# Side-chain swaps at an antibody interface with a STAS domain

A helical tyrosine of the target, the sulfate transporter/antisigma-factor antagonist STAS from Spirochaetales, lay where the heavy and light chains of an antibody Fv met. All structures and outcomes described here were predicted by a model, and none was checked by experiment.

Target sequence: MTKQQQTSINDLTINLEWKGSLSIEHARGLHQDLLEAFTKHQTIYLDLSNVTDMDSSIIQLICAAIKEAPTQKKAFHLTGTLQTLLQTKLKRYGFIMKETSIAEELEKQWSMQNQGSL

Starting Fv: VH: EVQLQQSGPGLVKPSQTLSLTCAISGDSIDSGGHYWNWIRQSPSRGLEWLGRTFVFLPVMNDYAVSVKSRITINPDTSKNQFSLQLNSVTPEDTAVYYCARQGDFLGSDDDIFGFDVWGQGTMVTVSS VL: QAVVTQPASVSGSPGQSITISCTGTSSDIGEDMPVSWYQQHPGKAPKLIIYEDSKRPSGISYRFSGSKSGNTASLTISGLQAEDEANYYCSSIGFVVSFGGGTKVTVL

Predicted structure:
Amino acid sequence: MTKQQQTSINDLTINLEWKGSLSIEHARGLHQDLLEAFTKHQTIYLDLSNVTDMDSSIIQLICAAIKEAPTQKKAFHLTGTLQTLLQTKLKRYGFIMKETSIAEELEKQWSMQNQGSL
Amino acid sequence: EVQLQQSGPGLVKPSQTLSLTCAISGDSIDSGGHYWNWIRQSPSRGLEWLGRTFVFLPVMNDYAVSVKSRITINPDTSKNQFSLQLNSVTPEDTAVYYCARQGDFLGSDDDIFGFDVWGQGTMVTVSS
Amino acid sequence: QAVVTQPASVSGSPGQSITISCTGTSSDIGEDMPVSWYQQHPGKAPKLIIYEDSKRPSGISYRFSGSKSGNTASLTISGLQAEDEANYYCSSIGFVVSFGGGTKVTVL
Repeated sequence: MTKQQQTSINDLTINLEWKGSLSIEHARGLHQDLLEAFTKHQTIYLDLSNVTDMDSSIIQLICAAIKEAPTQKKAFHLTGTLQTLLQTKLKRYGFIMKETSIAEELEKQWSMQNQGSL
Repeated sequence: EVQLQQSGPGLVKPSQTLSLTCAISGDSIDSGGHYWNWIRQSPSRGLEWLGRTFVFLPVMNDYAVSVKSRITINPDTSKNQFSLQLNSVTPEDTAVYYCARQGDFLGSDDDIFGFDVWGQGTMVTVSS
Repeated sequence: QAVVTQPASVSGSPGQSITISCTGTSSDIGEDMPVSWYQQHPGKAPKLIIYEDSKRPSGISYRFSGSKSGNTASLTISGLQAEDEANYYCSSIGFVVSFGGGTKVTVL
């Protein structure tokens, strides 16, 4: 089981680091981590640098967090550099529309997609 | 065996809201393994994807740009159903409407990345 | 929305092989984008016959095969039979779903 980490930068800001191959088996725990982060902080960073793979449950969970932030008047940002294998999979299944190597560019593309919230 | 059963009226007046329901048997709408879609078909447009809902922890919807301002898809987990509402219809919305299950790309050998189960279709005519 | 192009019609005689093309841009039907194919007889719902370019669901005749090269996916029906007369649609799936315009297959 892939272990996720978090580092509180200060009382209002947290950095979540997700890693490994993330899928539906992880989604409940990651959902709870996001809900807790939104409850306790004003700014949430999610570092994707060490994520090797994800499925729709994880993609949609991240999209939900992106949409949740403005409704709570909080900040949520993807950080890090996407691994090549993850980029390839996201492009293959239509979740990247153009070349995307940094998570901030992924966030921009995904913020224009779907509707919903955490 | 998974089955999708559609219901809803076949005649809608212009400017009103088209409402259809898709009931799921043999699978759970919130299993997290599938998307639940609405697709319509007319002679002039062929098959046209309208949108979908993904129901696992958060509910997330994707809508086609052409209908995004008028469409709502609502899952109902307690009834194992999902609905289509299309507002402000015109005769151009006359079509056969289908619901369809879509597999995901989870990496299982049993995963089908496509529309593997379809409802029976509902002919909806928009006319005065 | 993505644009995916199919020929309007294709015909063949019983026993022949026919091929239907499905062409888009690299962002619609690229080497990496999986394509699915659907058969639809009059008055019936579409039926999935090929997914992920070339995979066949259980219960689909081996006479149906799919392939993809560059930005073009192809569906081949070998040993053409009368019941193959139908409309055929390709599709690509991502955040946005696109269908081709459909190809009517006529068995002569």

Numbering runs sequentially along each chain, without an antibody scheme. Binder residues are marked heavy or light, and unmarked residues belong to the target.

At the start, the heavy CDR3 and the light chain surrounded that tyrosine, Tyr93, and its neighbours from Arg92 to Phe95. The heavy CDR1 and CDR2 covered the helix bearing Ser56 and Gln60. Each design was built on the best so far, the incumbent, and compared with it.

## The Ser56 helix and the Gly94 loop

With heavy F54Y in place, the binder was predicted to outbind the starting Fv. The ring still rested against Ser56, Ser57 and Gln60, and its new hydroxyl formed a hydrogen bond to the Ser57 backbone. Adding a polar anchor without sacrificing packing probably explained the gain, although light Asp32 also acquired a salt bridge to Lys91. This design became the incumbent.

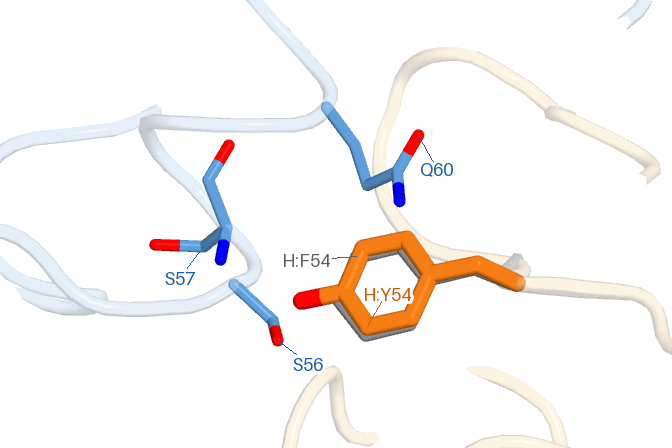
Heavy F54Y beside Ser56, Ser57 and Gln60, with the old side chain gray, the new one orange and target residues blue. In every panel, a dashed line is a polar contact in that particular model; the text follows the consensus of the predictions, so the two can differ.

For light E52N/F95D, the predicted verdict was a large loss. Light Glu52 had hydrogen-bonded to Tyr93, and light Phe95 had nestled against target Phe95, Trp110 and Gln113. The variant could not be placed reliably, so its contacts were unknown. A carboxylate would plausibly suit that aromatic patch poorly, but neither swap was tested alone.

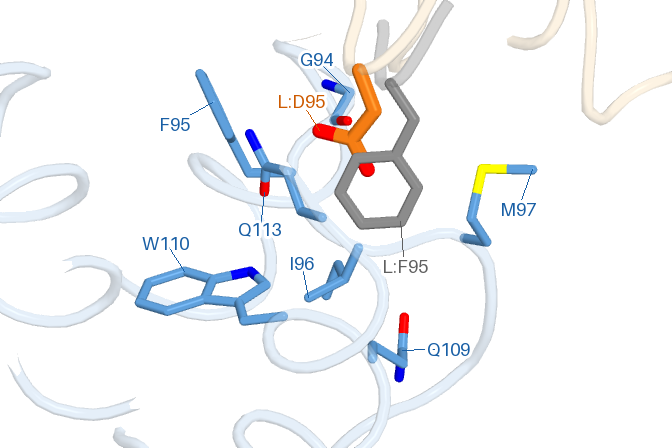
Light F95D, overlaid on the earlier pose, near target Gly94, Phe95, Trp110 and Gln113.

The heavy F56Y design was expected to bind about as strongly as the incumbent. Tyrosine kept the contacts with Ile24 and Ala27, lost that with Ser57 and found no hydrogen-bond partner. The swap was not retained.

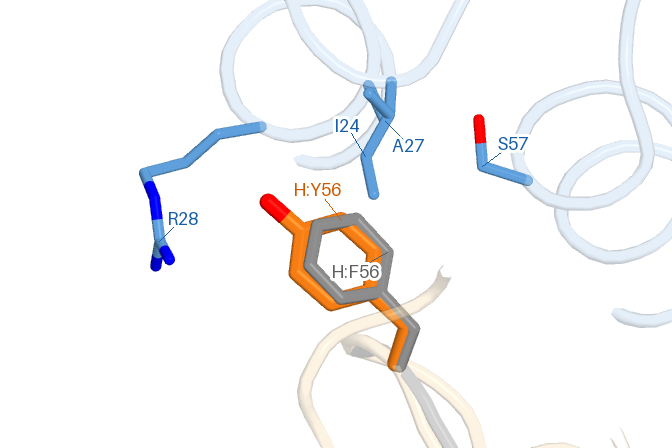
Heavy F56Y beside target Ile24, Ala27, Arg28 and Ser57.

Modelled binding moved downward after heavy F105M/light F95A. Heavy Met105 still met target Tyr93 and Phe95 but no longer reached Asp55, Ile59 or Lys89. Light Ala95 gave up Trp110 and Gln113, and its backbone hydrogen bond moved from Gly94 to Tyr93. Thinner packing at either site could have been responsible.

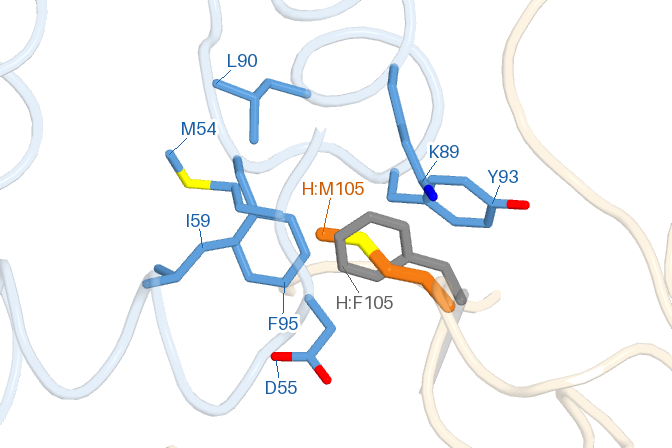
Heavy F105M among target Asp55, Ile59, Lys89, Tyr93 and Phe95.

## Around Tyr93 and Gln60

Under heavy F113Y/light P34L, predicted binding was improved. Both positions kept their packing and added a hydrogen bond, heavy Tyr113 to the Tyr93 backbone and light Leu34 from its own backbone to that of Arg92. Leucine has the amide hydrogen that proline lacks, which may have enabled the latter bond. Light Asp53 lost a salt bridge to Arg92. Both swaps were carried forward, their separate contributions unresolved.

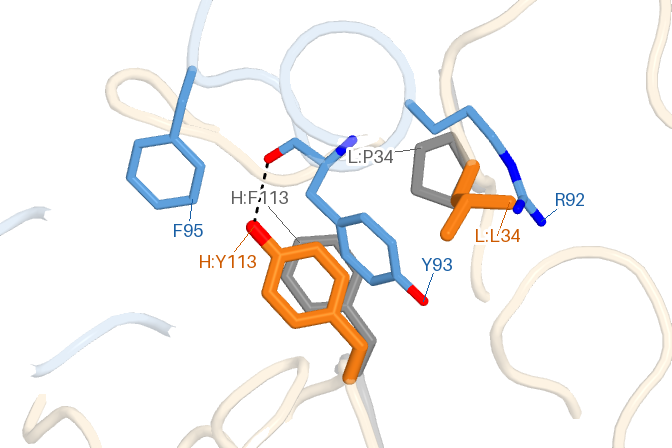
Light P34L and heavy F113Y around target Arg92, Tyr93 and Phe95.

The heavy Y35F/light F95R form performed far worse than the incumbent in the model. Without its hydroxyl, heavy Phe35 still touched Ser56 but lost the hydrogen bonds to Ser56 and Gln60. Light Arg95 held only target Phe95, surrendering Cys63, Trp110, Gln113 and the backbone bond to Gly94. Either loss could have mattered.

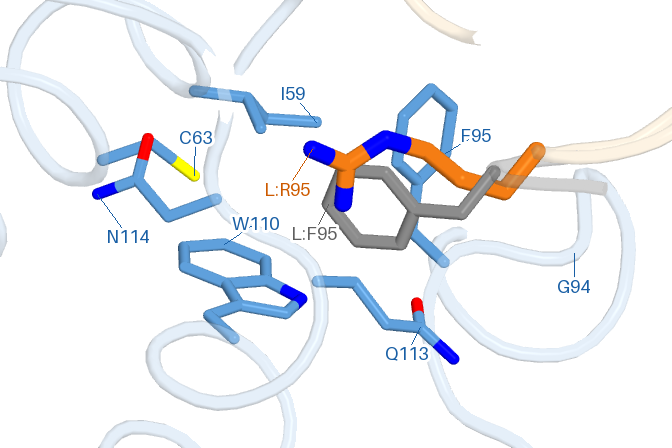
Light F95R near target Cys63, Gly94, Phe95, Trp110 and Gln113.

With heavy Y35A/F56L in place, the binder was predicted to underperform the incumbent. Heavy Leu56 preserved the contacts with Ile24 and Ser57, whereas heavy Ala35 made no lasting contact, and heavy Tyr54 lost its packing against Ser56 and Ser57. This suggested, without isolating it, a cost from removing heavy Tyr35.

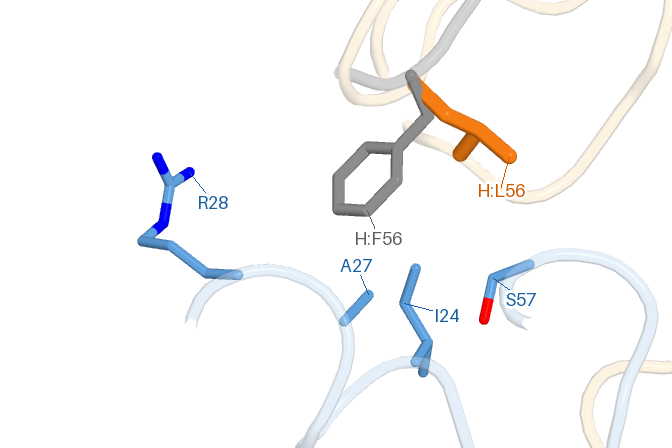
Heavy F56L beside target Ile24, Ala27, Arg28 and Ser57.

The computed verdict on heavy Y113H was neutral. Histidine lay against Tyr93 as tyrosine had, but without bonding to its backbone, so that bond appeared dispensable. The incumbent stayed.

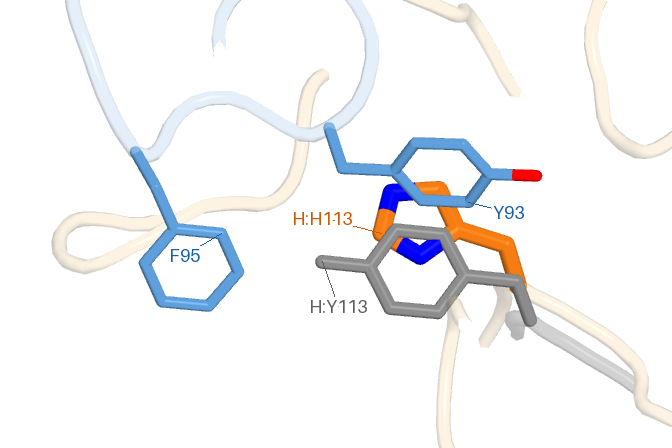
Heavy Y113H next to target Tyr93 and Phe95.

The light L34A/F95D design was expected to bind far more weakly than the incumbent. Light Ala34 kept its backbone bond to Arg92 but fell short of Tyr93. Light Asp95 abandoned the aromatic patch and merely grazed Gly94, Met97 and Gln113. Lost hydrophobic contact at one or both sites was the likely cause.

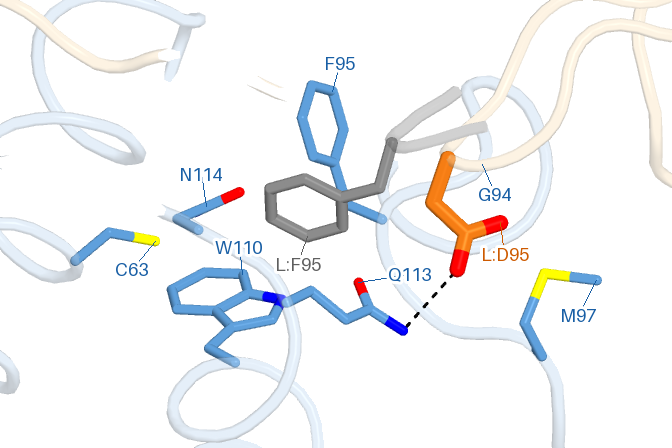
Light F95D near target Gly94, Phe95, Met97, Trp110 and Gln113.

## The Ile24 helix and the Asp55 edge

Heavy F56Y, tried on the present incumbent, moved predicted binding neither up nor down. The ring again stayed on Ile24 and left Ser57, suggesting that a hydroxyl offered little here.

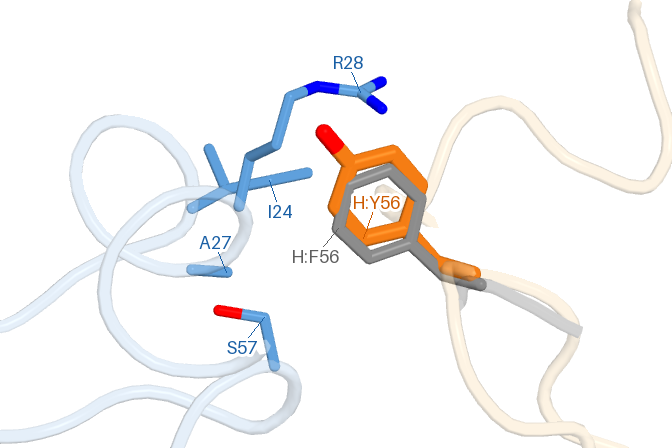
Heavy F56Y with target Ile24, Ala27, Arg28 and Ser57.

Under heavy Y54I/L106G, modelled binding was severely impaired. Heavy Ile54 kept neither the tyrosine's packing on the Ser56 helix nor its bond to Ser57. Heavy Gly106 lost the leucine's contact with Asp55 and only brushed Lys89. Heavy Pro58 and heavy Met60 also shed contacts, consistent with a wider loosening that could not be assigned to one swap.

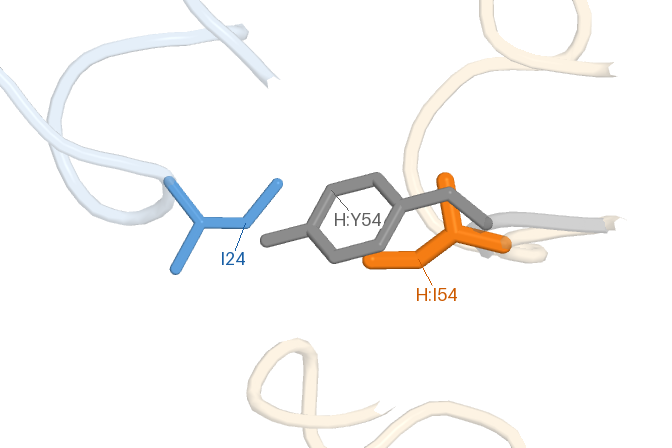
Heavy Y54I with target Ile24, the old binder overlaid on the new pose.

The heavy F56Y/G107L form was computed to perform on a par with the incumbent. Heavy Tyr56 touched Ile24 and Ala27, while heavy Leu107 reached Ser23 and Asp53, where glycine had made no stable contact. The added surface brought no evident benefit, and neither swap was kept.

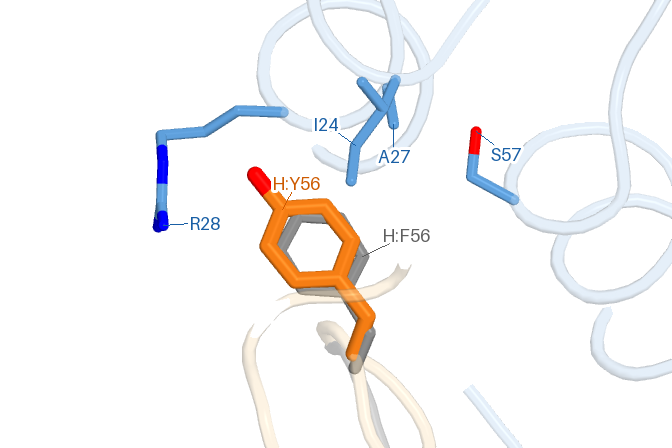
Heavy F56Y alongside target Ile24, Ala27, Arg28 and Ser57.

With heavy L57Q/light L34I in place, the binder appeared to match the incumbent in predicted affinity. Heavy Gln57 stayed against Arg28 and His31 and traded contact with Ala27 for a hydrogen bond to Arg28, perhaps an even exchange. Light Ile34 reproduced the leucine's interactions with Arg92 and Tyr93. The incumbent was unchanged.

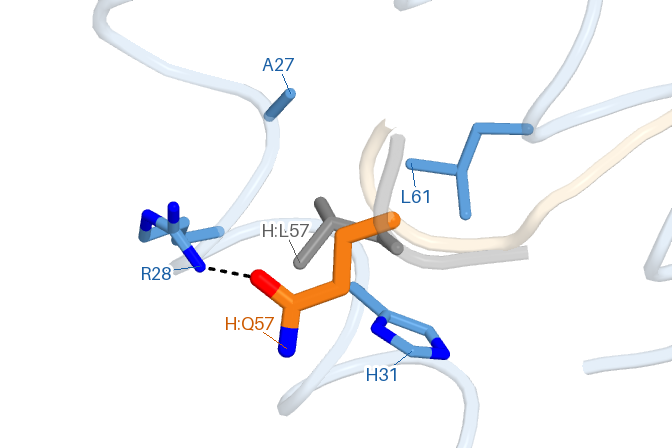
Heavy L57Q among target Ala27, Arg28, His31 and Leu61.

For heavy F105R/Y113H, the modelled verdict was neutral. Heavy Arg105 left the phenylalanine's site by target Ile59, Tyr93 and Phe95, lying instead on Ile24 and forming salt bridges to Glu25 and Asp55. Heavy His113 again kept only its packing on Tyr93. Since that swap had been neutral alone, the charge pairs seemed to offset the lost aromatic contacts. Neither swap was adopted.

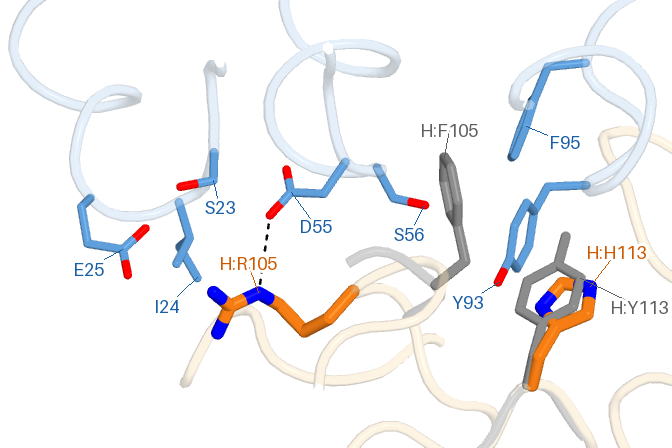
Heavy F105R/Y113H with target Ile24, Glu25, Asp55, Tyr93 and Phe95.

## The Ala64 and Arg92 flanks

The heavy P58V/Y113F design was predicted to bind more strongly than the incumbent, and replaced it. Heavy Val58 kept the proline's contacts with Ala64 and Leu118 while exchanging Leu61 for Gln60. Heavy Phe113, the original residue, stayed on Tyr93 without the hydrogen bond. These contacts did not clearly explain the gain.

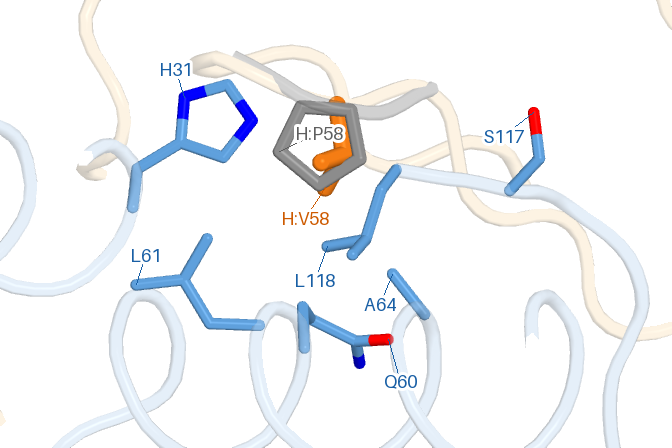
Heavy P58V among target Gln60, Leu61, Ala64 and Leu118.

After heavy Y54G/light L34Y, computed binding moved sharply downward. Heavy Gly54 lost the tyrosine's hold on Ser56, Ser57 and Gln60, and light Tyr34 still met Arg92 and Tyr93 but lacked the backbone bond. The pose shifted, and heavy Tyr35 no longer bonded to Ser56. A gap at one site, extra bulk at the other, or both may have displaced the Fv.

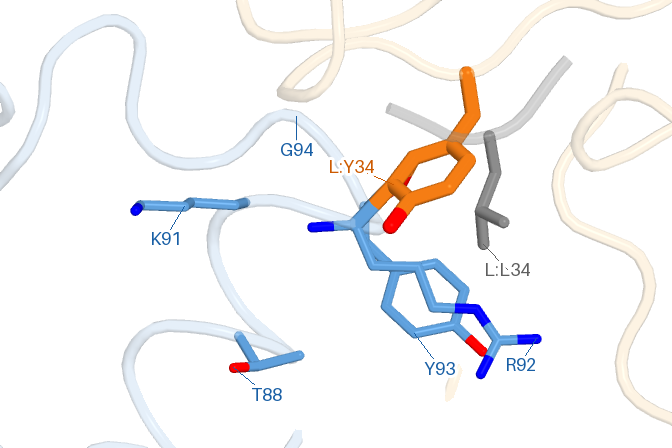
Light L34Y near target Lys91, Arg92, Tyr93 and Gly94.

## The interface as a whole

The best design carried heavy F54Y/P58V and light P34L, and was predicted to bind far better than the starting Fv, with a confidently modelled interface.

Final Fv: VH: EVQLQQSGPGLVKPSQTLSLTCAISGDSIDSGGHYWNWIRQSPSRGLEWLGRTYVFLVVMNDYAVSVKSRITINPDTSKNQFSLQLNSVTPEDTAVYYCARQGDFLGSDDDIFGFDVWGQGTMVTVSS VL: QAVVTQPASVSGSPGQSITISCTGTSSDIGEDMLVSWYQQHPGKAPKLIIYEDSKRPSGISYRFSGSKSGNTASLTISGLQAEDEANYYCSSIGFVVSFGGGTKVTVL

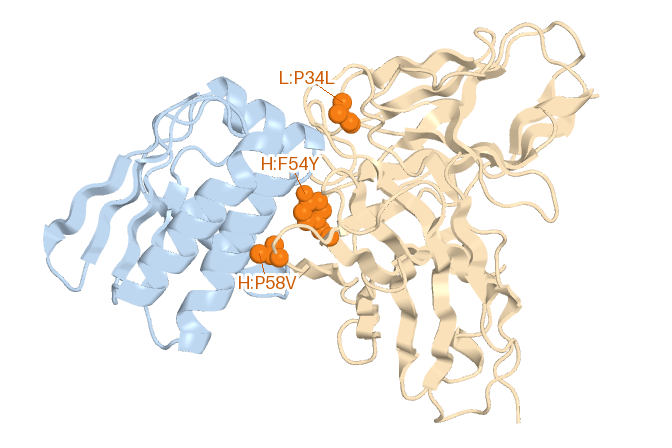
The final complex, with the target pale blue, the binder pale orange and side chains that differ from the start as orange spheres.

The predictions favored tyrosines at heavy 35 and 54, which combined packing with hydrogen bonds to the polar face of the Ser56 helix, and phenylalanine at light 95 against target Phe95 and Trp110. They also favored leucine or isoleucine at light 34, bonded to the Arg92 backbone, and valine at heavy 58, although this evidence came from paired swaps.

Other sites were more permissive. Heavy 113 accepted each ring tried against Tyr93, heavy 56 took phenylalanine or tyrosine, and glutamine at heavy 57 or arginine at heavy 105 was tolerated where it found polar partners.

The predictions argued against small or charged residues at light 95 and against removing the ring at heavy 54 or the hydroxyl at heavy 35. Every design that did so fared worse, though each also carried a second swap.